# Reading a nanobody's interface with a YcaO domain protein

The starting design was a nanobody that lay against its target mainly through the CDR3 loop, reaching across a pairing of strand and helix surfaces. The target was a YcaO domain-containing protein from Streptomyces, possibly a single domain of it. Nothing was measured in a lab: the structures and the effect of every change were computed predictions.

Target sequence: MHDEFLCHVTAYGVCGGRRIGVPLGTYRAPTLALALWWLRDRASWMAERLDPRPEAEHFPPSSLVPVADTVPDVPAALRTWCGDVDQQELVADELAAGRLVRIAVSDDTTEYELLAESVDALRMQRTIPALVMPVA

Starting nanobody: EVQLVESGGGVVQPGGSLRLSCAASGSTNKINEYYWYRQAAGIERELIATIKKKDKTEYVDSVKGRFTISRDNSENTMYLQMNSLRAEDTGLYYCAADIKYGIIYFDYWGQGTLVTVSS

Folding the sequences together gives this model.
Amino acid sequence: MHDEFLCHVTAYGVCGGRRIGVPLGTYRAPTLALALWWLRDRASWMAERLDPRPEAEHFPPSSLVPVADTVPDVPAALRTWCGDVDQQELVADELAAGRLVRIAVSDDTTEYELLAESVDALRMQRTIPALVMPVA
Amino acid sequence: EVQLVESGGGVVQPGGSLRLSCAASGSTNKINEYYWYRQAAGIERELIATIKKKDKTEYVDSVKGRFTISRDNSENTMYLQMNSLRAEDTGLYYCAADIKYGIIYFDYWGQGTLVTVSS
Repeated sequence: MHDEFLCHVTAYGVCGGRRIGVPLGTYRAPTLALALWWLRDRASWMAERLDPRPEAEHFPPSSLVPVADTVPDVPAALRTWCGDVDQQELVADELAAGRLVRIAVSDDTTEYELLAESVDALRMQRTIPALVMPVA
Repeated sequence: EVQLVESGGGVVQPGGSLRLSCAASGSTNKINEYYWYRQAAGIERELIATIKKKDKTEYVDSVKGRFTISRDNSENTMYLQMNSLRAEDTGLYYCAADIKYGIIYFDYWGQGTLVTVSS
């Protein structure tokens, strides 16, 4: 028996209380291991785009303002999750158990969401509710 | 691990009232927010009410003023008081909760309880 996983990455605008999502990627993973690899790859990709590499060693001094909620917090959180063996195992265990897993971090304006779920669990949920749904 | 069990659904006449319950068990201290969703035949599941950690509540316009979400922290139970029920309120009502573990979130759902508003 093989299970597949539907994976999505989305950036949401959180301004004004309305959620507007911009899809950043989707993947139908043929295995759990590939789903986890893809989620880490996308998290790393987002962290790199949000946290300029050392080649940006120019000094724009007018831009240096201490903030409570900065973009560096989001890249650091994503990178920490990618390297945290215990959290990776937790995500793997929950996905294998058929639960939807959401990894989400936000700055002042944007929520970044990685989401994965088992295809078999979706089928079972839809079948089970249909079998118990009352007939009108 | 969290389990959610809804109860209180049934058949009621238009204008009537029902109170739905959602009993939570397991790792309930990790619950971040509770939700009520409903799903009518042929329609996607819609969020109708939310209660957050400071008991801050939010409702969709179609139920605002008629439905009240609340919770009893000592019983780990969330409620939906539904008043002035209308035929369009007929559907399956689901309790849901999210659990936060660092930046990882897991959603748990109940099985649903049926509400039928008919004369």

Numbering runs sequentially along each chain, not by an antibody scheme.

Binder Ile103 and Tyr105 formed backbone hydrogen bonds with target strand residues Ala104 and Arg102, respectively. Binder Tyr101, Ile103, Ile104 and Phe106 covered a largely nonpolar patch that included target Trp81, Leu90 and Val91. Binder Asp98 made a salt bridge with target Arg102, while binder Glu1 and Tyr108 met target Arg99.

## 1. Ile104Leu

Variant Ile104Leu showed no real change in predicted affinity. In the middle of CDR3, isoleucine had rested against target Trp81, Gln87 and Val91. Leucine kept those neighbors and also reached target Ile103 as the binder shifted. Rearranging the same hydrocarbon bulk apparently offered little, and the starting design stayed in place.

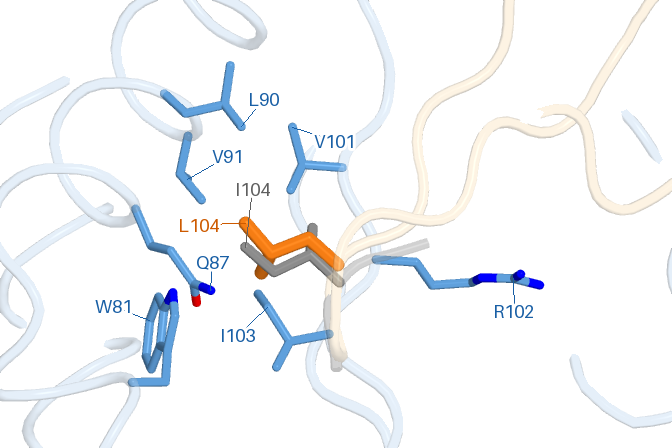
Ile104Leu, with the old side chain in gray, the new one in orange, and target residues including Trp81, Gln87 and Val91 in blue. Only one of the repeated predictions is pictured each time, with dashes for its possible hydrogen bonds; only those that persist from model to model count as bonds in the text.

## 2. Glu58Asp

Versus the best design so far, Glu58Asp was predicted to bind about equally well. The change shortened a CDR2 side chain while keeping its negative charge. The pose moved, but neither residue had a lasting contact with the target, and the change was not kept.

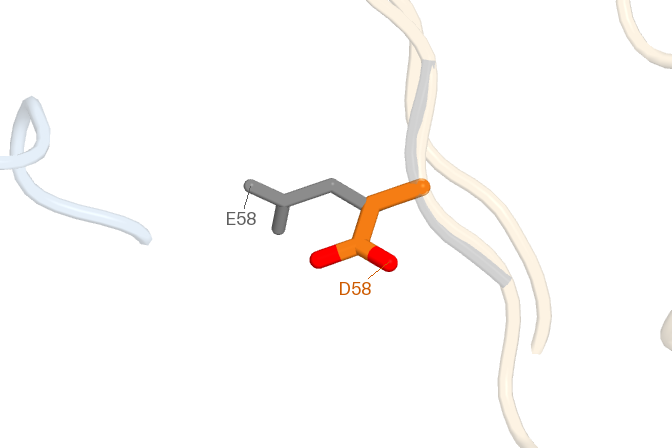
Glu58Asp, with the old binder laid onto the new pose and no target residue near enough to draw.

## 3. Ile103Val

Ile103Val made the nanobody a worse binder in the prediction. This CDR3 isoleucine had nestled among target Ala77, Trp81, Ile103 and Val105. Valine is also branched near the backbone but is one carbon smaller, so it may have underfilled that hydrophobic pocket. The candidate could not be placed reliably enough to check, and isoleucine stayed.

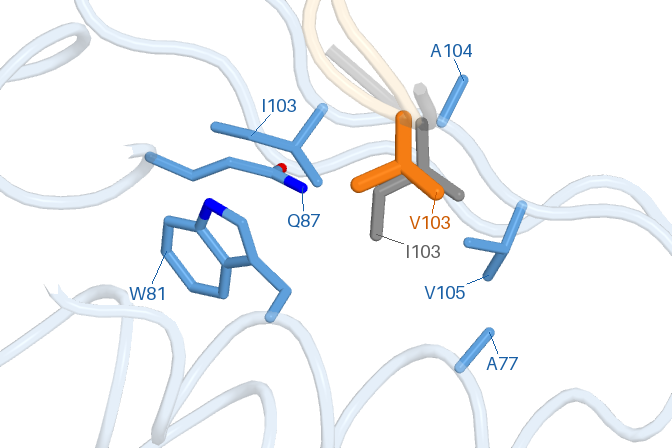
Ile103Val beside target Ala77, Trp81, Ile103 and Val105.

## 4. Ile104Asn

The Ile104Asn variant was expected to bind the target better. Where isoleucine had only leaned on target Trp81, Gln87 and Val91, asparagine formed hydrogen bonds to Trp81 and Gln87. Binder Tyr101 also gained a contact with target Gln87.

Tryptophan has a ring NH and glutamine ends in an amide, so a mostly greasy patch can still hold polar partners. Asparagine probably suited them in a way that neither isoleucine nor leucine could. This candidate became the best design so far.

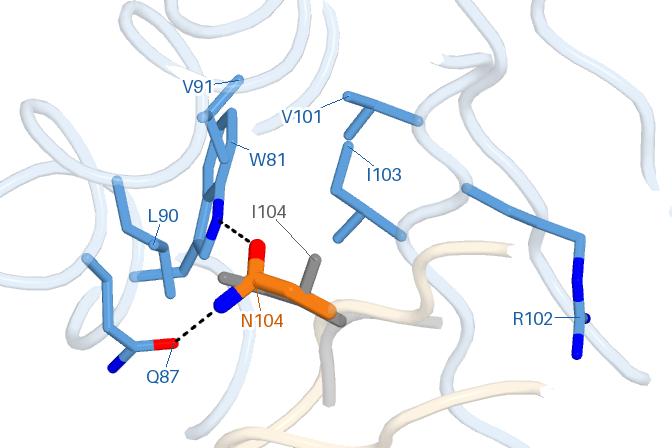
Ile104Asn with target Trp81, Gln87 and Val91.

## 5. Phe106Ala

With Phe106Ala, the binder's modelled hold on the target became much looser. The CDR3 phenylalanine had spanned target Leu90, Val91 and Glu94 on the helix and Val101 on the strand. Alanine's methyl group could hardly cover that surface, which likely explains the loss, although the variant had no dependable pose. Phenylalanine was retained.

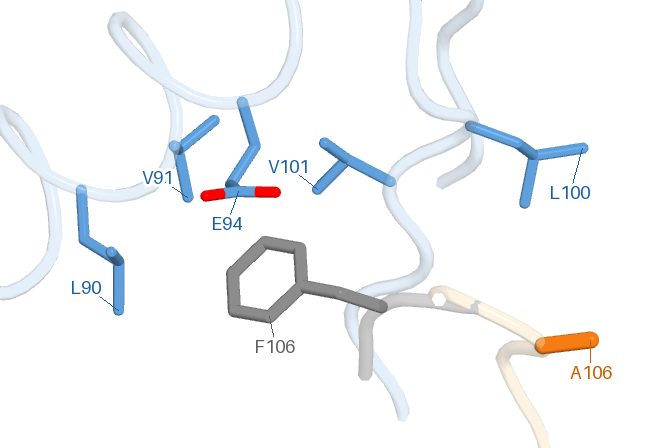
Phe106Ala laid onto the earlier design's pose, near target Leu90, Val91, Glu94 and Val101.

## 6. Tyr105Trp

According to the prediction, Tyr105Trp severely impaired recognition of the target. The CDR3 tyrosine had lain over target Arg102 and Ala104 while its backbone bonded to that of Arg102. No trustworthy placement emerged with tryptophan. Its larger ring system may have fitted poorly against the strand, and the change was dropped.

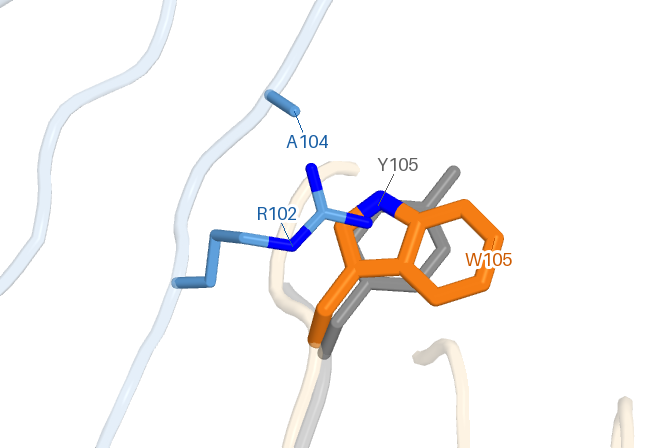
Tyr105Trp beside target Arg102 and Ala104.

## 7. Tyr105Ser

Variant Tyr105Ser came out with a loss in predicted affinity. Serine kept the backbone bond to target Arg102 and added a hydrogen bond to the same residue. However, the ring's packing against target Arg102 and Ala104 disappeared, as did the contact between binder Tyr101 and target Gln87. The new bond seemingly could not replace that surface, so tyrosine stayed.

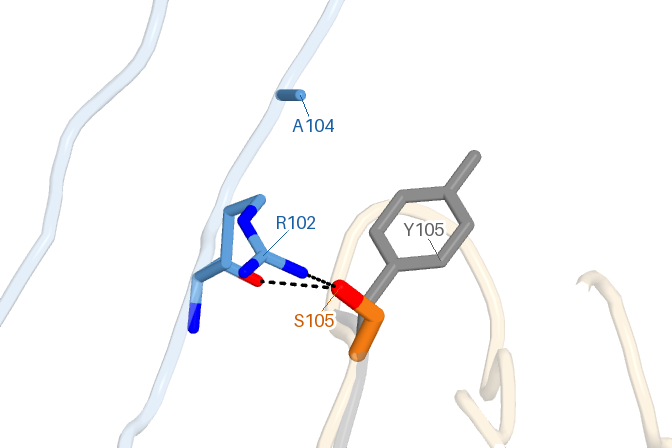
Tyr105Ser with target Arg102 and Ala104.

## 8. Gly102Asn

Compared with the best design so far, Gly102Asn was computed to bind about as well. The CDR3 glycine had only grazed target Gln87, whereas asparagine settled against it. The fuller contact brought no clear benefit, and the change was not carried forward.

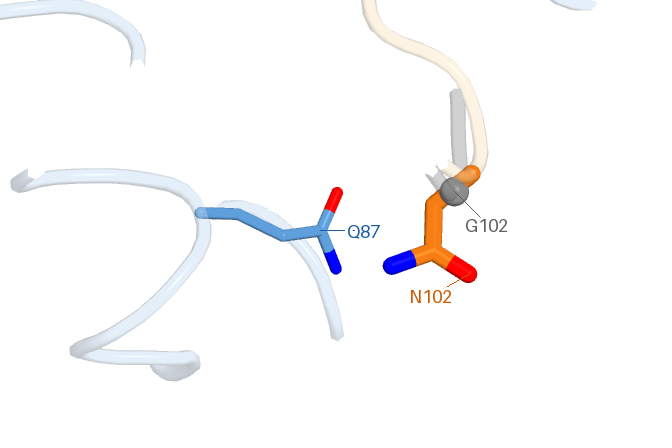
Gly102Asn next to target Gln87.

## 9. Asp107Glu

Asp107Glu made the nanobody a better predicted binder. Near the end of CDR3, aspartate had just brushed target loop residues Arg99 and Leu100. With glutamate, the backbone formed a hydrogen bond to the backbone of Leu100, extending the pairing already made with target Arg102 and Ala104. Binder framework residue Arg45 also met target Gln125, while binder Tyr101 left target Gln87.

The charge was unchanged, so the benefit may have come from glutamate's greater ease in an extended backbone. The change was carried forward alongside Ile104Asn.

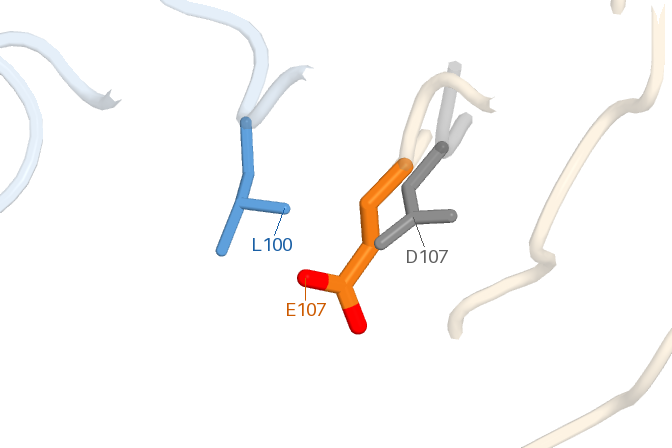
Asp107Glu beside target Leu100.

## 10. Thr57Ala + Glu107Leu

The Thr57Ala + Glu107Leu variant was predicted to bind the target better. Binder position 57, in CDR2, made no stable target contact before or after. At binder position 107, leucine preserved the backbone bond to target Leu100 and added packing against it.

Two leucines make a natural hydrophobic match, but neither change was tested alone, so the gain cannot be assigned to either. Both entered the best design so far.

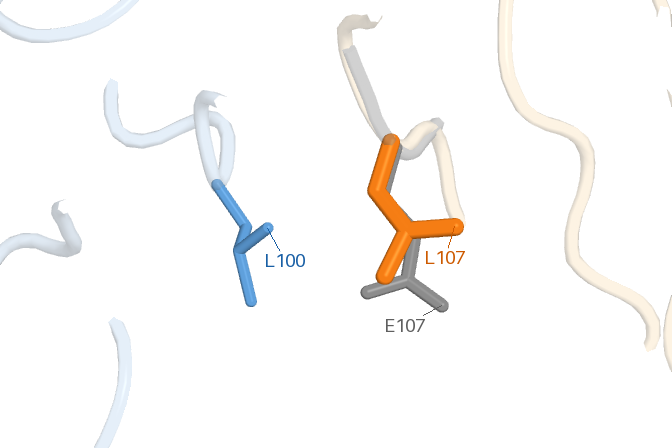
Glu107Leu beside target Leu100.

## 11. Ile103Ala

Ile103Ala left the binder with a far looser predicted hold. Alanine still touched target Trp81 and kept the backbone bond to Ala104, but no longer reached target Ile103 or Val105. The binder shifted and rearranged its contacts around target Gln87. It also lost the salt bridge from its Asp98 to target Arg102 and a contact from its framework Leu92 to target Met133.

As with valine, too little side chain for the pocket is a plausible cause, and the deeper cut cost more. The candidate was set aside.

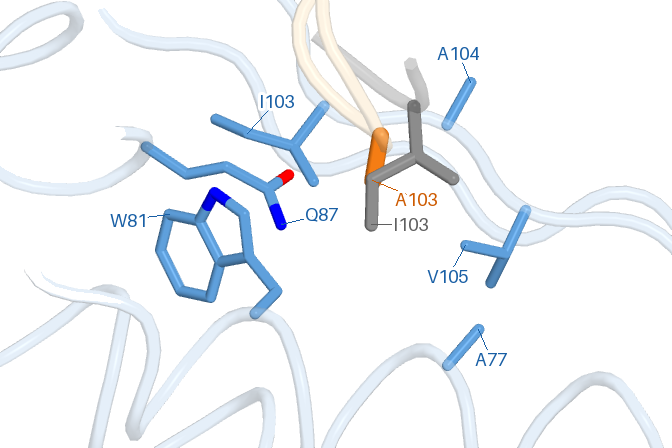
Ile103Ala among target Trp81, Gln87, Ile103 and Val105.

## 12. Asn104Thr

As modelled, Asn104Thr impaired recognition of the target. Threonine still hydrogen-bonded to target Trp81 and Gln87, but it leaned on target Ile103, whereas asparagine by now touched Val91. The pose moved, and binder Leu92 parted from target Met133. Having the same bonding partners was evidently not enough, perhaps because threonine's shorter, branched shape needed a different geometry to reach them. Asparagine stayed.

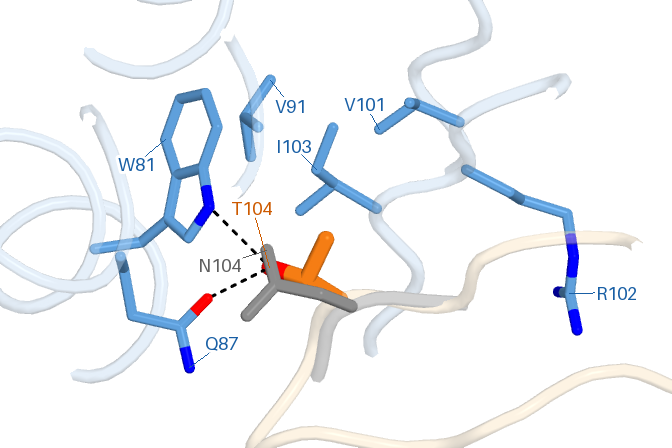
Asn104Thr with target Trp81, Gln87, Val91 and Ile103.

## 13. Tyr105Glu

Variant Tyr105Glu showed a large loss in computed affinity. Glutamate kept the backbone bond and packing with target Arg102 and formed a salt bridge to it, but gave up the contact with target Ala104. Meanwhile, binder Asp98 lost its own bridge to that arginine, and binder Gln39 picked up target Ile128.

The two acidic side chains may have competed for one positive charge, so that the design merely traded salt bridges while losing a ring. The change was not kept.

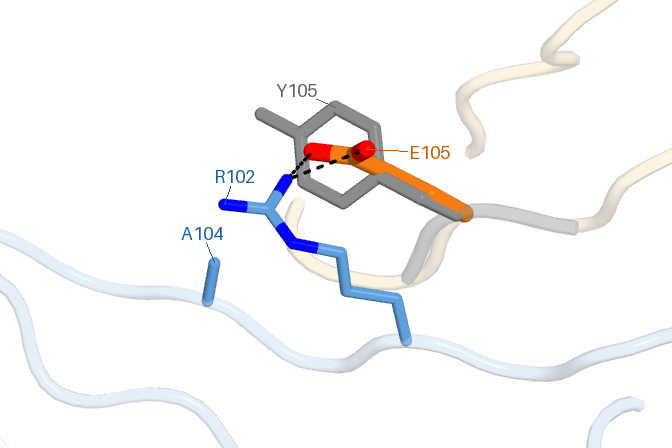
Tyr105Glu near target Arg102 and Ala104.

## 14. Ile103Leu

Against the best design so far, Ile103Leu was predicted to bind far worse. Leucine retained isoleucine's contacts, reached target Ala77 and Leu78, and bonded through its backbone to target Gln87. Yet the binder moved, breaking the links from its Asp98, Asn104 and Leu92 to target Arg102, Gln87 and Met133, respectively.

Leucine matches isoleucine in size but branches farther out, and accommodating that shape may have pulled the rest of the interface out of line. Isoleucine was retained.

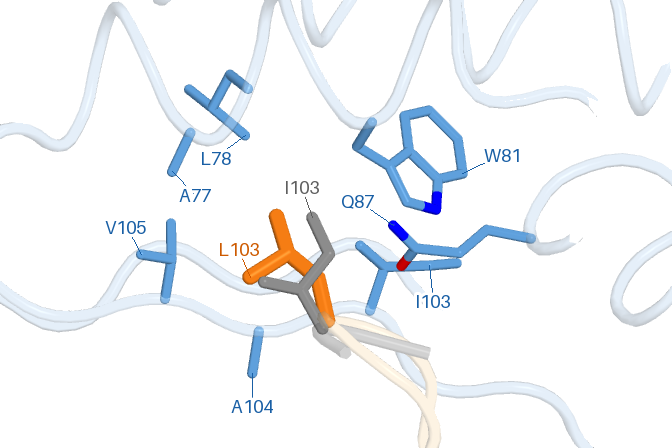
Ile103Leu among target Ala77, Leu78, Trp81, Ile103 and Val105.

## 15. Tyr105Asp + Tyr108Trp

Tyr105Asp + Tyr108Trp made the nanobody a much worse binder in the prediction. Binder Tyr105 had covered target Arg102 and Ala104. Binder Tyr108, at the end of CDR3, had rested on target Arg99 and hydrogen-bonded to it and to Glu94.

The candidate yielded no reliable pose and was dropped. Losing the ring at 105 or the hydroxyl at 108 could each have mattered, but their effects were not separated.

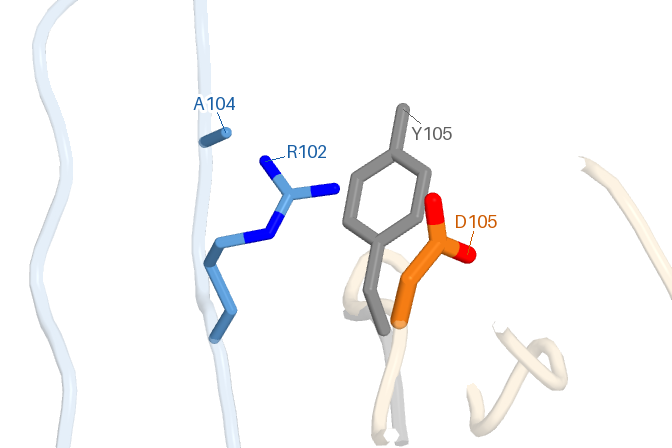
Tyr105Asp laid onto the earlier design's pose, beside target Arg102 and Ala104.

## What this target wants from a binder

The best design overall was candidate 10, which differed from the start by Thr57Ala + Ile104Asn + Asp107Leu. It was predicted to bind far better than the starting design, with moderate confidence in its modelled interface.

Final nanobody: EVQLVESGGGVVQPGGSLRLSCAASGSTNKINEYYWYRQAAGIERELIATIKKKDKAEYVDSVKGRFTISRDNSENTMYLQMNSLRAEDTGLYYCAADIKYGINYFLYWGQGTLVTVSS

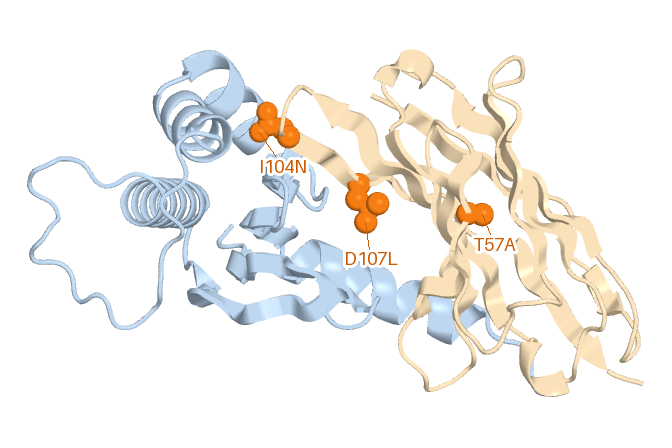
The whole final complex, with the target in pale blue, the binder in pale orange and the side chains that differ from the start as orange spheres.

The predictions favored a CDR3 whose backbone paired with target Ala104, Arg102 and Leu100 through binder positions 103, 105 and 107. Along that stretch, they preferred isoleucine at 103 for the hydrophobic pocket, asparagine at 104 for the polar groups of target Trp81 and Gln87, tyrosine at 105 to lie over the strand, and phenylalanine at 106 to span helix and strand. Leucine at 107 sat well against target Leu100, though it was only tested together with Thr57Ala.

Around this core, binder Asp98 paired with target Arg102, and binder Tyr108 bonded to target Glu94 and Arg99. Framework residues added contacts with target Gln125, Pro129 and Met133. The changes tried at binder positions 58 and 102 made little difference.

The predictions argued against shrinking or rebranching binder Ile103, putting threonine at 104, removing the ring at 106, or replacing Tyr105 with a small, acidic or bulkier residue. They favored side chains that fitted their own site while preserving the wider interface, since an added local contact often came at the price of others.